# Fitting a minibinder to a cyclic nucleotide-binding domain protein

We started with a minibinder of 64 residues that lay against its target through an N-terminal loop and its first and third helices. The target was a cyclic nucleotide-binding domain-containing protein from Bacteroidota, possibly just one domain of it. Every structure and outcome here was computed, with binding judged from predicted complexes and never measured.

Target sequence: MDNETFFRLKAFFSQVPLDKEEEHHFKSLWSVKTFNQYDLITEAGNIERYFYFVLDGVQAIYILNEKGEKVVLGFSYSGSPSGVFDSFISKQPSSTFLEALKPSKLLGITFKDYQSLFSIYPDFNVWGHQFFQQILFGRLHREVELLTLSAEQRYITFMQRCPEELKVIPQKYLASYLNMKPETFSRLRTKN

Starting binder: MSDYMNQPVDDFYLEYSLGFAREESGSEELYQEFRKEILDIVDSGSGITKLQVEDRVLDFLRAE

The predicted pose of the binder on its target:
Amino acid sequence: MDNETFFRLKAFFSQVPLDKEEEHHFKSLWSVKTFNQYDLITEAGNIERYFYFVLDGVQAIYILNEKGEKVVLGFSYSGSPSGVFDSFISKQPSSTFLEALKPSKLLGITFKDYQSLFSIYPDFNVWGHQFFQQILFGRLHREVELLTLSAEQRYITFMQRCPEELKVIPQKYLASYLNMKPETFSRLRTKN
Amino acid sequence: MSDYMNQPVDDFYLEYSLGFAREESGSEELYQEFRKEILDIVDSGSGITKLQVEDRVLDFLRAE
């Protein structure tokens, strides 16, 4: 792992101070994972083996409805975590898919090594509490938006904060994420 | 979806990022100019994100 890649990884964990020897150990626990466009990184029914950090690409987490259509729950992209966290932590089969929407490069850490960080470096516990609180807050905020905002308000609010990485994926994924038909998304894009 | 890297930079992230830039820089003078630029943006209240700071650090080091 080169110095710039490690900077990106460690910056995500910036709350955890590590000296040089500790950084060397932390760095050694991560492995590079690469995926082609449309590869399934995690398949429903399988246990998620890794916590991922995204170096490059765009991934979507989704379920399949009864018609076999993708119902998008979220995205990950450069600088964000990725993976099916509930399956990873609980060691239960995933109910969701994780798919590379673009060629993707991730850093993965196994559950054993991830768990060891919390024992070896106690400040990971502070990071972990804050990280999962932020996940919870994000999910609750999304739930409120889906239940209370119009399709137009969901579109406007999302586009104000939309990362550049998401502007280049097929619109049907964005429409699904915003809980609207692709035709509705297309009309709102033209109008705005 | 987690927007952690799109959130405004905090003190921990800033301290780590500037520390990395200083450690990897070949010029203390260029680093101090870069550091001042970043801190001025943070102090402006613009809400510069963690991702924007990361990109600026990497651009600074690549330009050296």
């Amino acid at each position: 792992m080169d110095n710039e890649t490690f900077f990106r990884l460690k910056a995500f964990f910036s709350q955890v101070p590590l000296d040089k020897e500790e950084e060397h150990h932390f760095k050694s626990l991560w492995s590079v994972k690469t995926f082609n466009q449309y590869d399934l990184i995690t398949e429903a029914g399988n246990i998620e083996r890794y916590f991922y950090f995204v170096l490059d690409g765009v991934q979507a987490i989704y379920i399949l409805n009864e018609k076999g259509e993708k119902v998008v729950l979220g995205f990950s992209y450069s600088g964000s975590p990725s993976g099916v966290f509930d399956s990873f932590i609980s060691k239960q089969p995933s109910s969701t898919f994780l798919e590379a929407l673009k060629p993707s490069k991730l850093l993965g850490i196994t559950f054993k090594d991830y768990q060891s960080l919390f024992s070896i470096y106690p400040d990971f516990n502070v990071w972990g509490h804050q990280f999962f609180q932020q996940i919870l807050f994000g999910r609750l905020h999304r739930e409120v938006e889906l239940l209370t905002l119009s399709a137009e308000q969901r579109y406007i609010t999302f586009m104000q904060r939309c990362p550049e990485e998401l502007k280049v994926i097929p619109q049907k994924y964005l429409a699904s994420y915003l809980n609207m038909k692709p035709e509705t998304f297309s009309r709102l894009r033209t109008k705005n | 979806m987690s927007d952690y890297m799109n959130q405004p930079v905090d003190d921990f992230y800033l301290e780590y990022s500037l520390g990395f830039a200083r450690e990897e820089s070949g010029s203390e003078e260029l680093y101090q100019e870069f550091r001042k630029e970043i801190l001025d943006i943070v102090d402006s209240g613009s809400g510069i994100t963690k991702l924007q700071v990361e990109d600026r650090v990497l651009d600074f080091l690549r330009a050296e």

The binder's helices met the target's N-terminal helix, with Tyr16, Ser17, Phe20, Glu54, Val57 and Leu58 gathered around target Phe7. Beside them, binder Glu54 and Arg62 formed salt bridges with target Arg8 and Glu4, respectively. In the loop, binder Met1, Asp3, Tyr4 and Met5 reached target Phe75, Tyr77, Phe12 and Gly79, in that order.

## 1. Y16W/S17D

I'd call Y16W/S17D a heavy loser for predicted binding. Binder Tyr16 had rested on target Phe7, Lys10, Ala11 and Ser14, and Ser17 on Phe7. The variant could not be placed reliably, so I can only suggest that a larger ring, or a charge beside a hydrophobic residue, fitted badly.

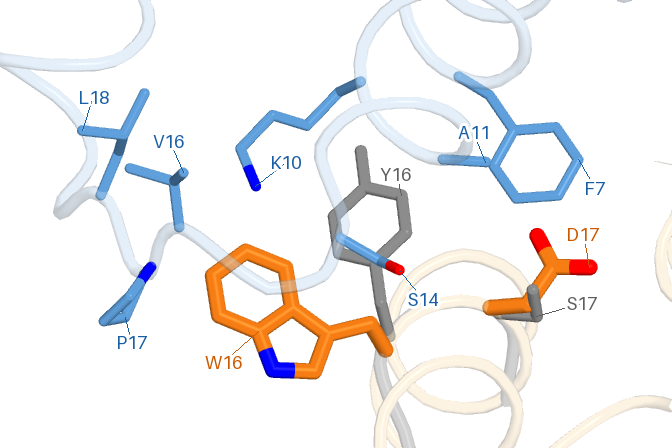
Y16W/S17D laid onto the earlier pose near target Phe7, Lys10, Ala11 and Ser14, with old side chains gray, new ones orange and target residues blue. The close-ups each come from a single predicted structure, whose polar contacts are dashed; a bond that most other predictions lack is treated as absent in the text.

## 2. D3P/E23K

The modelled interaction between the target and the D3P/E23K variant suffered badly, and its position was uncertain. Binder Asp3 had hydrogen-bonded to target Tyr77, which a proline side chain cannot do. Binder Glu23 had paired with target Lys20, so lysine there may have turned attraction into repulsion.

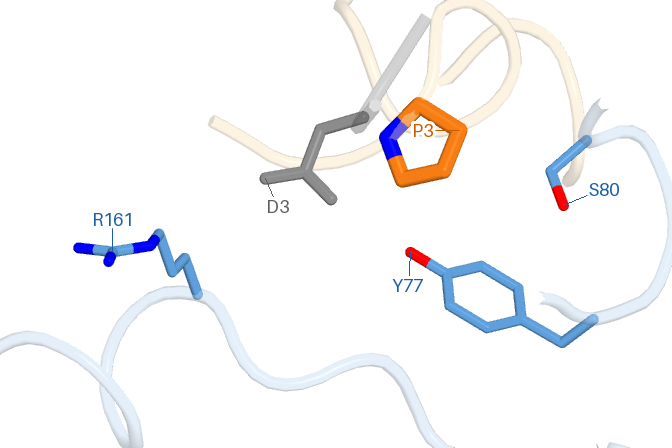
D3P beside target Tyr77, Ser80 and Arg161.

## 3. E54S/L58Y

With E54S/L58Y, predicted binding worsened sharply. Both binder positions had touched target Phe7, with Glu54 also pairing with Arg8 and Leu58 leaning on Glu4. No dependable arrangement emerged, but serine gave up the charge and tyrosine may have crowded the patch.

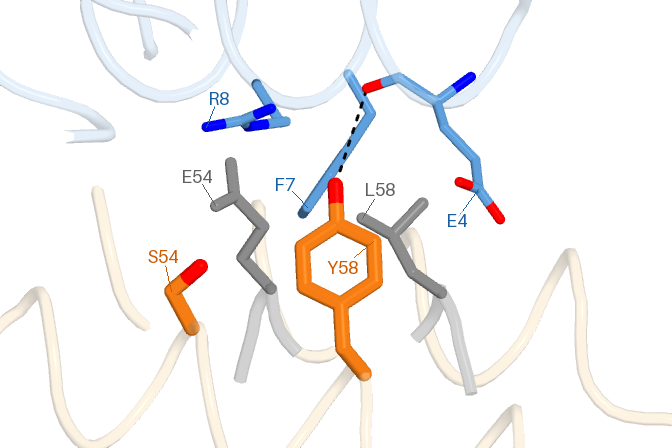
E54S/L58Y beside target Glu4, Phe7 and Arg8.

## 4. M1I/F12D/Y13F/F20M

I'd count M1I/F12D/Y13F/F20M a loser for computed binding. Binder Met1 had touched target Phe75, while Phe12 covered Ser14 and Gln15, Tyr13 met Ala11, and Phe20 met Asn3 and Phe7. Trading a ring for aspartate was the most drastic step chemically, but without a trustworthy pose I couldn't assign blame.

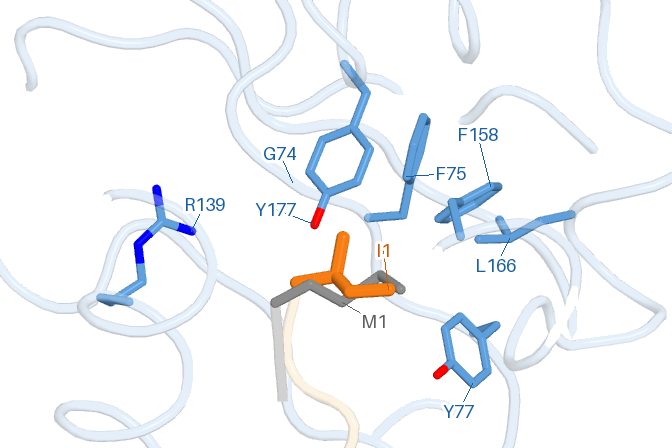
M1I among target Phe75, Tyr77, Phe158 and Leu166.

## 5. D3M/Y16R/V57F/R62I

The target's predicted interaction with the D3M/Y16R/V57F/R62I variant suffered greatly, leaving no credible placement. The mutations removed the side chains that had bonded to target Tyr77 and Glu4. They also put a positive charge near target Lys10 and extra bulk where binder Val57 had met target Phe7. Any of these could have hurt.

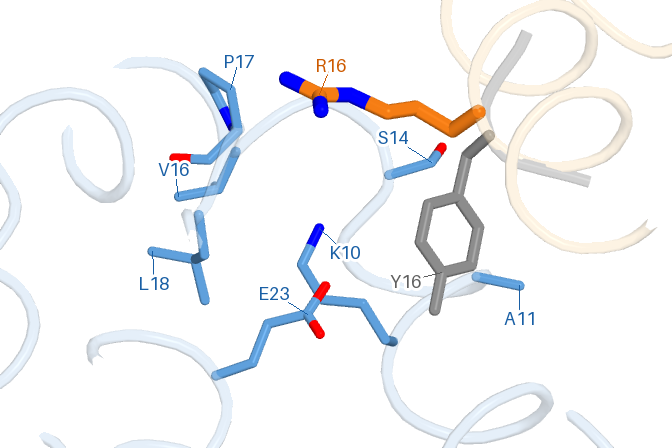
Y16R laid onto the earlier pose near target Lys10, Ala11 and Ser14.

## 6. M5N/E23D/E24F/E54D

For M5N/E23D/E24F/E54D, computed binding fell steeply, and the pose was again unreliable. Binder Met5 had touched target Gly79, and Glu24 had hydrogen-bonded to target Asn3, a bond phenylalanine cannot make. The aspartates kept their negative charge but may have been too short to reach target Lys20 and Arg8.

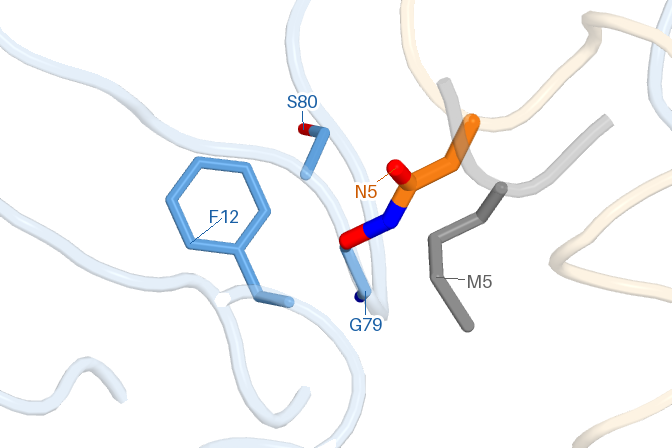
M5N near target Phe12, Gly79 and Ser80.

## 7. S2F

I'd call S2F neutral for predicted binding. Binder Ser2 had only grazed target Tyr77, whereas phenylalanine settled against target Phe12, Pro81, Phe131 and Gln134. That largely hydrophobic surface should suit a ring, yet the added contact brought no clear gain. The starting design remained the best design so far.

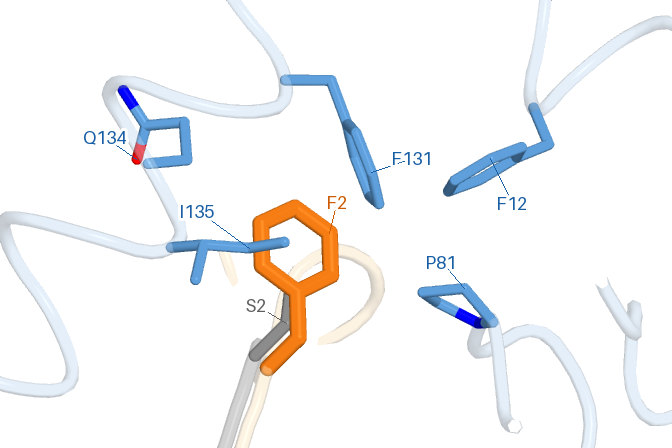
S2F with target Phe12, Pro81, Phe131, Gln134 and Ile135.

## 8. S17G

The modelled interaction between the target and the S17G variant suffered. Binder Ser17 had sat against target Phe7, and glycine scarcely reached it. I inferred that even a small side chain was useful here, although glycine may also have loosened the binder's helix.

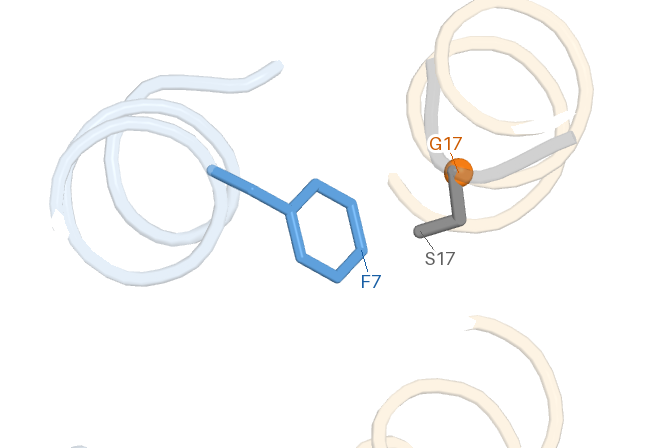
S17G next to target Phe7.

## 9. S2F/L51N

With S2F/L51N, predicted binding improved, and both mutations entered the best design so far. Binder Phe2 now rested on target Gln134. Since S2F alone had been neutral, L51N seemed to make the difference, at least in its company. Neither leucine nor asparagine at that third-helix position held a lasting contact with the target, so the contacts left the gain unexplained.

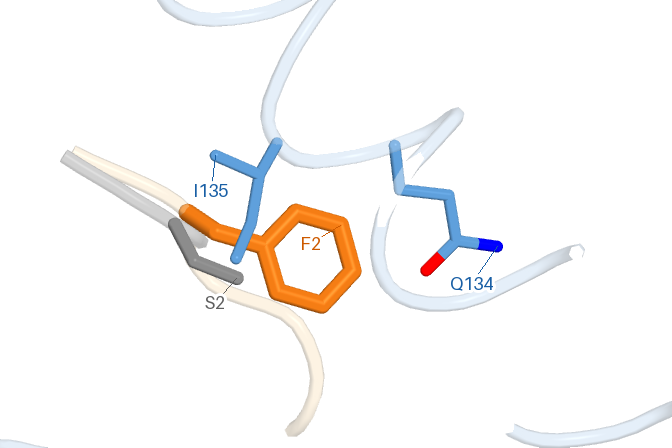
S2F beside target Gln134 and Ile135.

## 10. Y4R/M5F

I'd judge Y4R/M5F a loser for modelled binding. Binder Tyr4 had lain on target Phe12. Arginine instead touched target Gly138 and made a backbone hydrogen bond with Gln134, but it also approached the like charge of Arg161.

Binder Phe5 spread over target Phe12, Pro81, Phe131, Gln134 and Ile135, where methionine had touched Gly79. Meanwhile, binder Phe2 moved from target Gln134 to Phe85, and Met1 and Asp3 let go of target Tyr77. Repulsion and those losses may have outweighed the new packing.

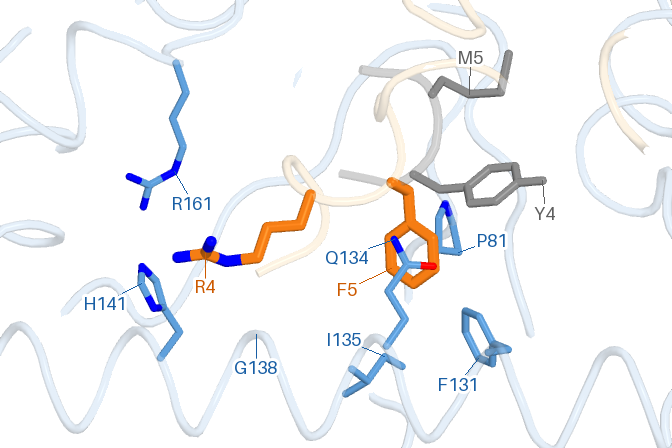
Y4R/M5F with target Phe131, Gln134, Gly138 and Arg161, the old binder laid onto the new pose.

## 11. Y13F/S17V

The target's computed interaction with the Y13F/S17V variant benefited, and we kept both mutations. Binder residue 13, now without its hydroxyl, stayed on target Ala11 and added Ser14. Val17 met target Phe7 as serine had, but with a nonpolar side chain. Both plausibly suited this hydrophobic face, though neither was tested alone.

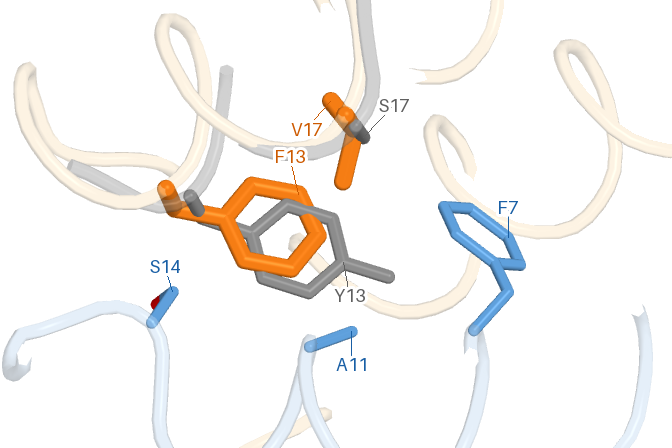
Y13F/S17V against target Phe7, Ala11 and Ser14.

## 12. Q7M

For Q7M, predicted binding rose, giving a new best design so far. In the binder's loop, Gln7 had only brushed target Gln134, while methionine packed against it, perhaps because a flexible nonpolar chain lay more easily there.

Other contacts changed too. Binder Asn51 hydrogen-bonded to the backbone of target Ser78, and Glu54 regained its salt bridge with target Arg8 and touched Ala11. Binder Met1 left target Tyr77 and Leu166, and Phe2 left target Phe12, so the effect may not have been purely local.

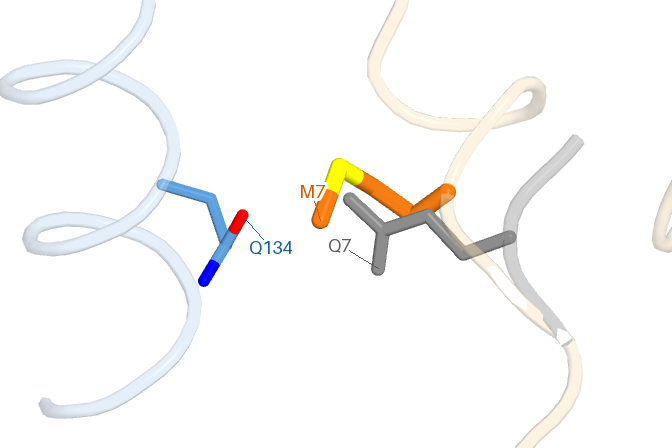
Q7M beside target Gln134.

## 13. F2S/F13N/F20Y/E54V

I'd call F2S/F13N/F20Y/E54V a loser for predicted binding. The binder shifted. Its Ser2 hydrogen-bonded with target Phe75 and Tyr77, where Phe2 had only skimmed Phe75, and Asn13 traded packing on target Ala11 for a bond to its backbone. Tyr20 kept target Phe7 but not Asn3.

Binder Val54 held only target Phe7, and the salt bridges from binder positions 54 and 55 to target Arg8 disappeared. I suspected that this cost more than the new hydrogen bonds returned.

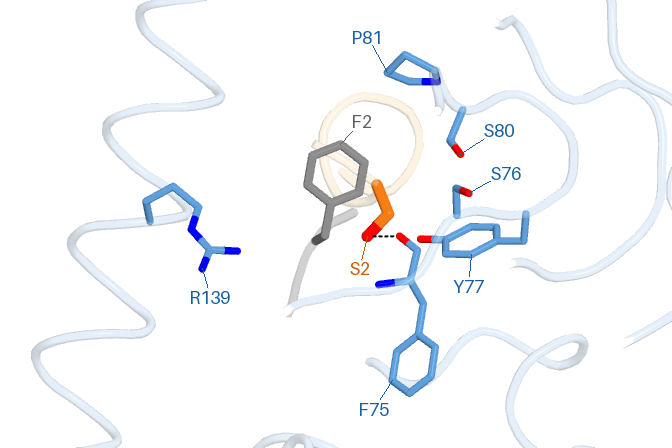
F2S near target Phe75, Ser76 and Tyr77.

## 14. N6K/E15K/F20Y/K50Q

The modelled interaction between the target and the N6K/E15K/F20Y/K50Q variant benefited, and all four mutations were carried forward. Their own contacts explained little. Binder residue 6 went from grazing target Arg161 to grazing Gln134, and residue 15 stayed clear of the target. Tyr20 kept target Phe7 without Asn3, and Gln50 came lightly against target Ala11 and Phe12.

The pose shifted, however. Binder Phe2 reached target Phe85, Asp3 hydrogen-bonded to target Tyr177, and Tyr4 moved from target Phe12 to Gly138. That reseating of the loop may have supplied the gain.

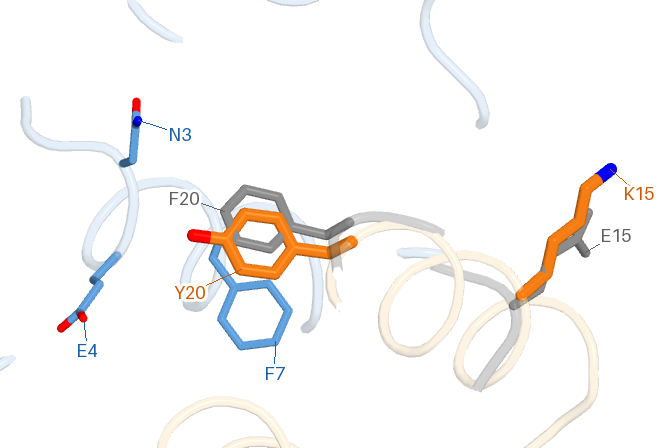
E15K/F20Y with target Asn3, Glu4 and Phe7.

## 15. M1W/L58R

With M1W/L58R, computed binding worsened greatly. Binder Met1 had made only glancing contacts, whereas tryptophan nestled among target Ile61, Leu73, Phe85 and their neighbors and hydrogen-bonded to Asp86.

Binder Arg58 paired with target Glu4, but it gave up leucine's packing on Phe7 and sat close to Arg8. Binder Glu54 and Asp55 both lost their salt bridges to that arginine. The misplaced positive charge was my leading suspect, although tryptophan's share was not isolated.

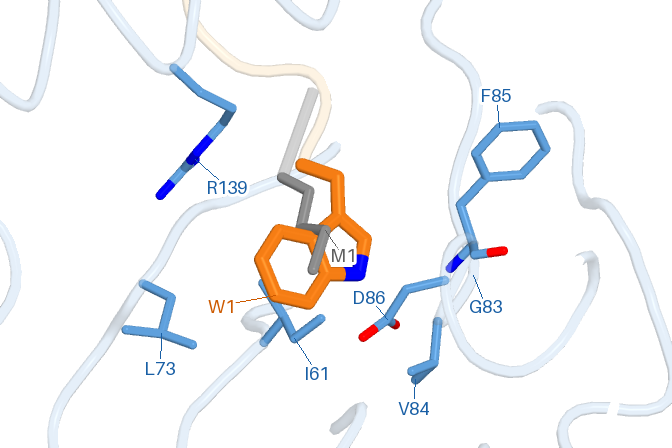
M1W among target Ile61, Leu73, Phe85, Asp86 and Arg139.

## 16. Y4L/K6R/D55Q/V57I

I'd rate Y4L/K6R/D55Q/V57I a heavy loser for predicted binding. Binder Tyr4 had lain along target Gly138, His141 and Arg142, hydrogen-bonding to Glu145 and Arg161. Leucine, with no hydroxyl to offer, moved to target Phe75, Tyr77, Phe158 and Pro163.

Binder Arg6 remained peripheral, and Ile57 still met target Phe7. But Gln55 lost aspartate's salt bridge to target Arg8, and binder Glu54 lost its own. Polar anchors gave way in both the loop and the third helix, which probably explained the drop.

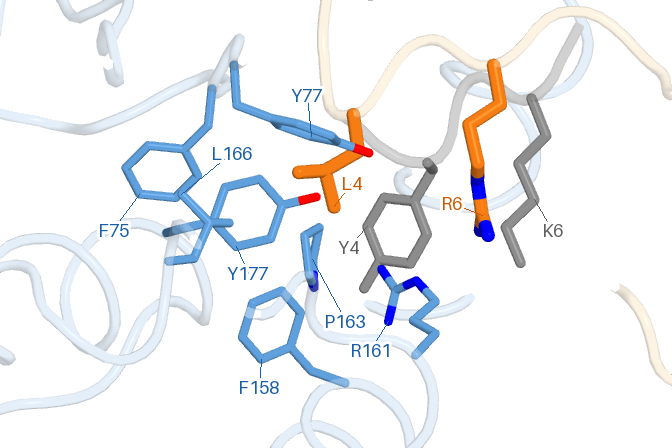
Y4L/K6R with target Phe75, Tyr77, Phe158 and Arg161, the old binder laid onto the new pose.

## What this target wants

The best design overall was variant 14, which carried S2F/N6K/Q7M/Y13F/E15K/S17V/F20Y/K50Q/L51N. It was predicted to bind far better than the start, with a confidently modelled interface.

Final binder: MFDYMKMPVDDFFLKYVLGYAREESGSEELYQEFRKEILDIVDSGSGITQNQVEDRVLDFLRAE

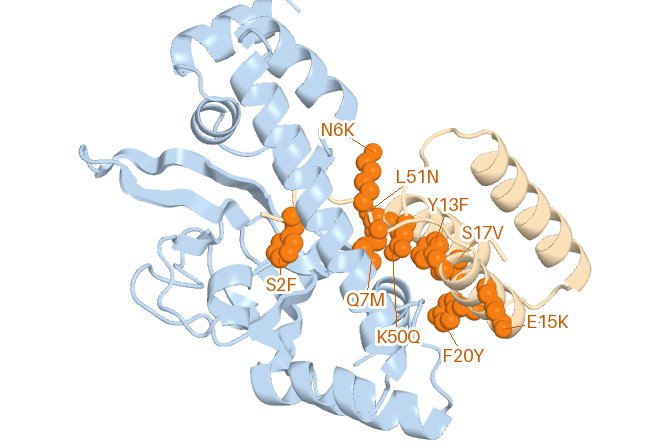
The whole final complex, with the target pale blue, the binder pale orange and side chains that differ from the start as orange spheres.

The predictions favored a hydrophobic collar around target Phe7 and Ala11, with aromatic rings at binder positions 13, 16 and 20 and aliphatic chains at 17, 57 and 58. They also favored complementary charges beside it, with binder Glu54 and Asp55 facing target Arg8 and binder Arg62 facing target Glu4.

In the loop, they favored nonpolar side chains at binder positions 2, 5 and 7, covering the target surface around Phe12, Pro81, Phe85, Phe131 and Ile135. Polar groups completed the fit, with binder Asp3 meeting target Arg139 and Tyr177, Tyr4 bonding to target Glu145 and Arg161, and Asp10 bonding to target Gln15.

What they disfavored was glycine at binder position 17 and, less certainly because those mutations came in groups, losing the acids opposite target Arg8 or placing arginine close to target Arg8 or Arg161. Extra hydrophobic contact was not enough by itself, and the models preferred designs that added it while keeping the charged partners together.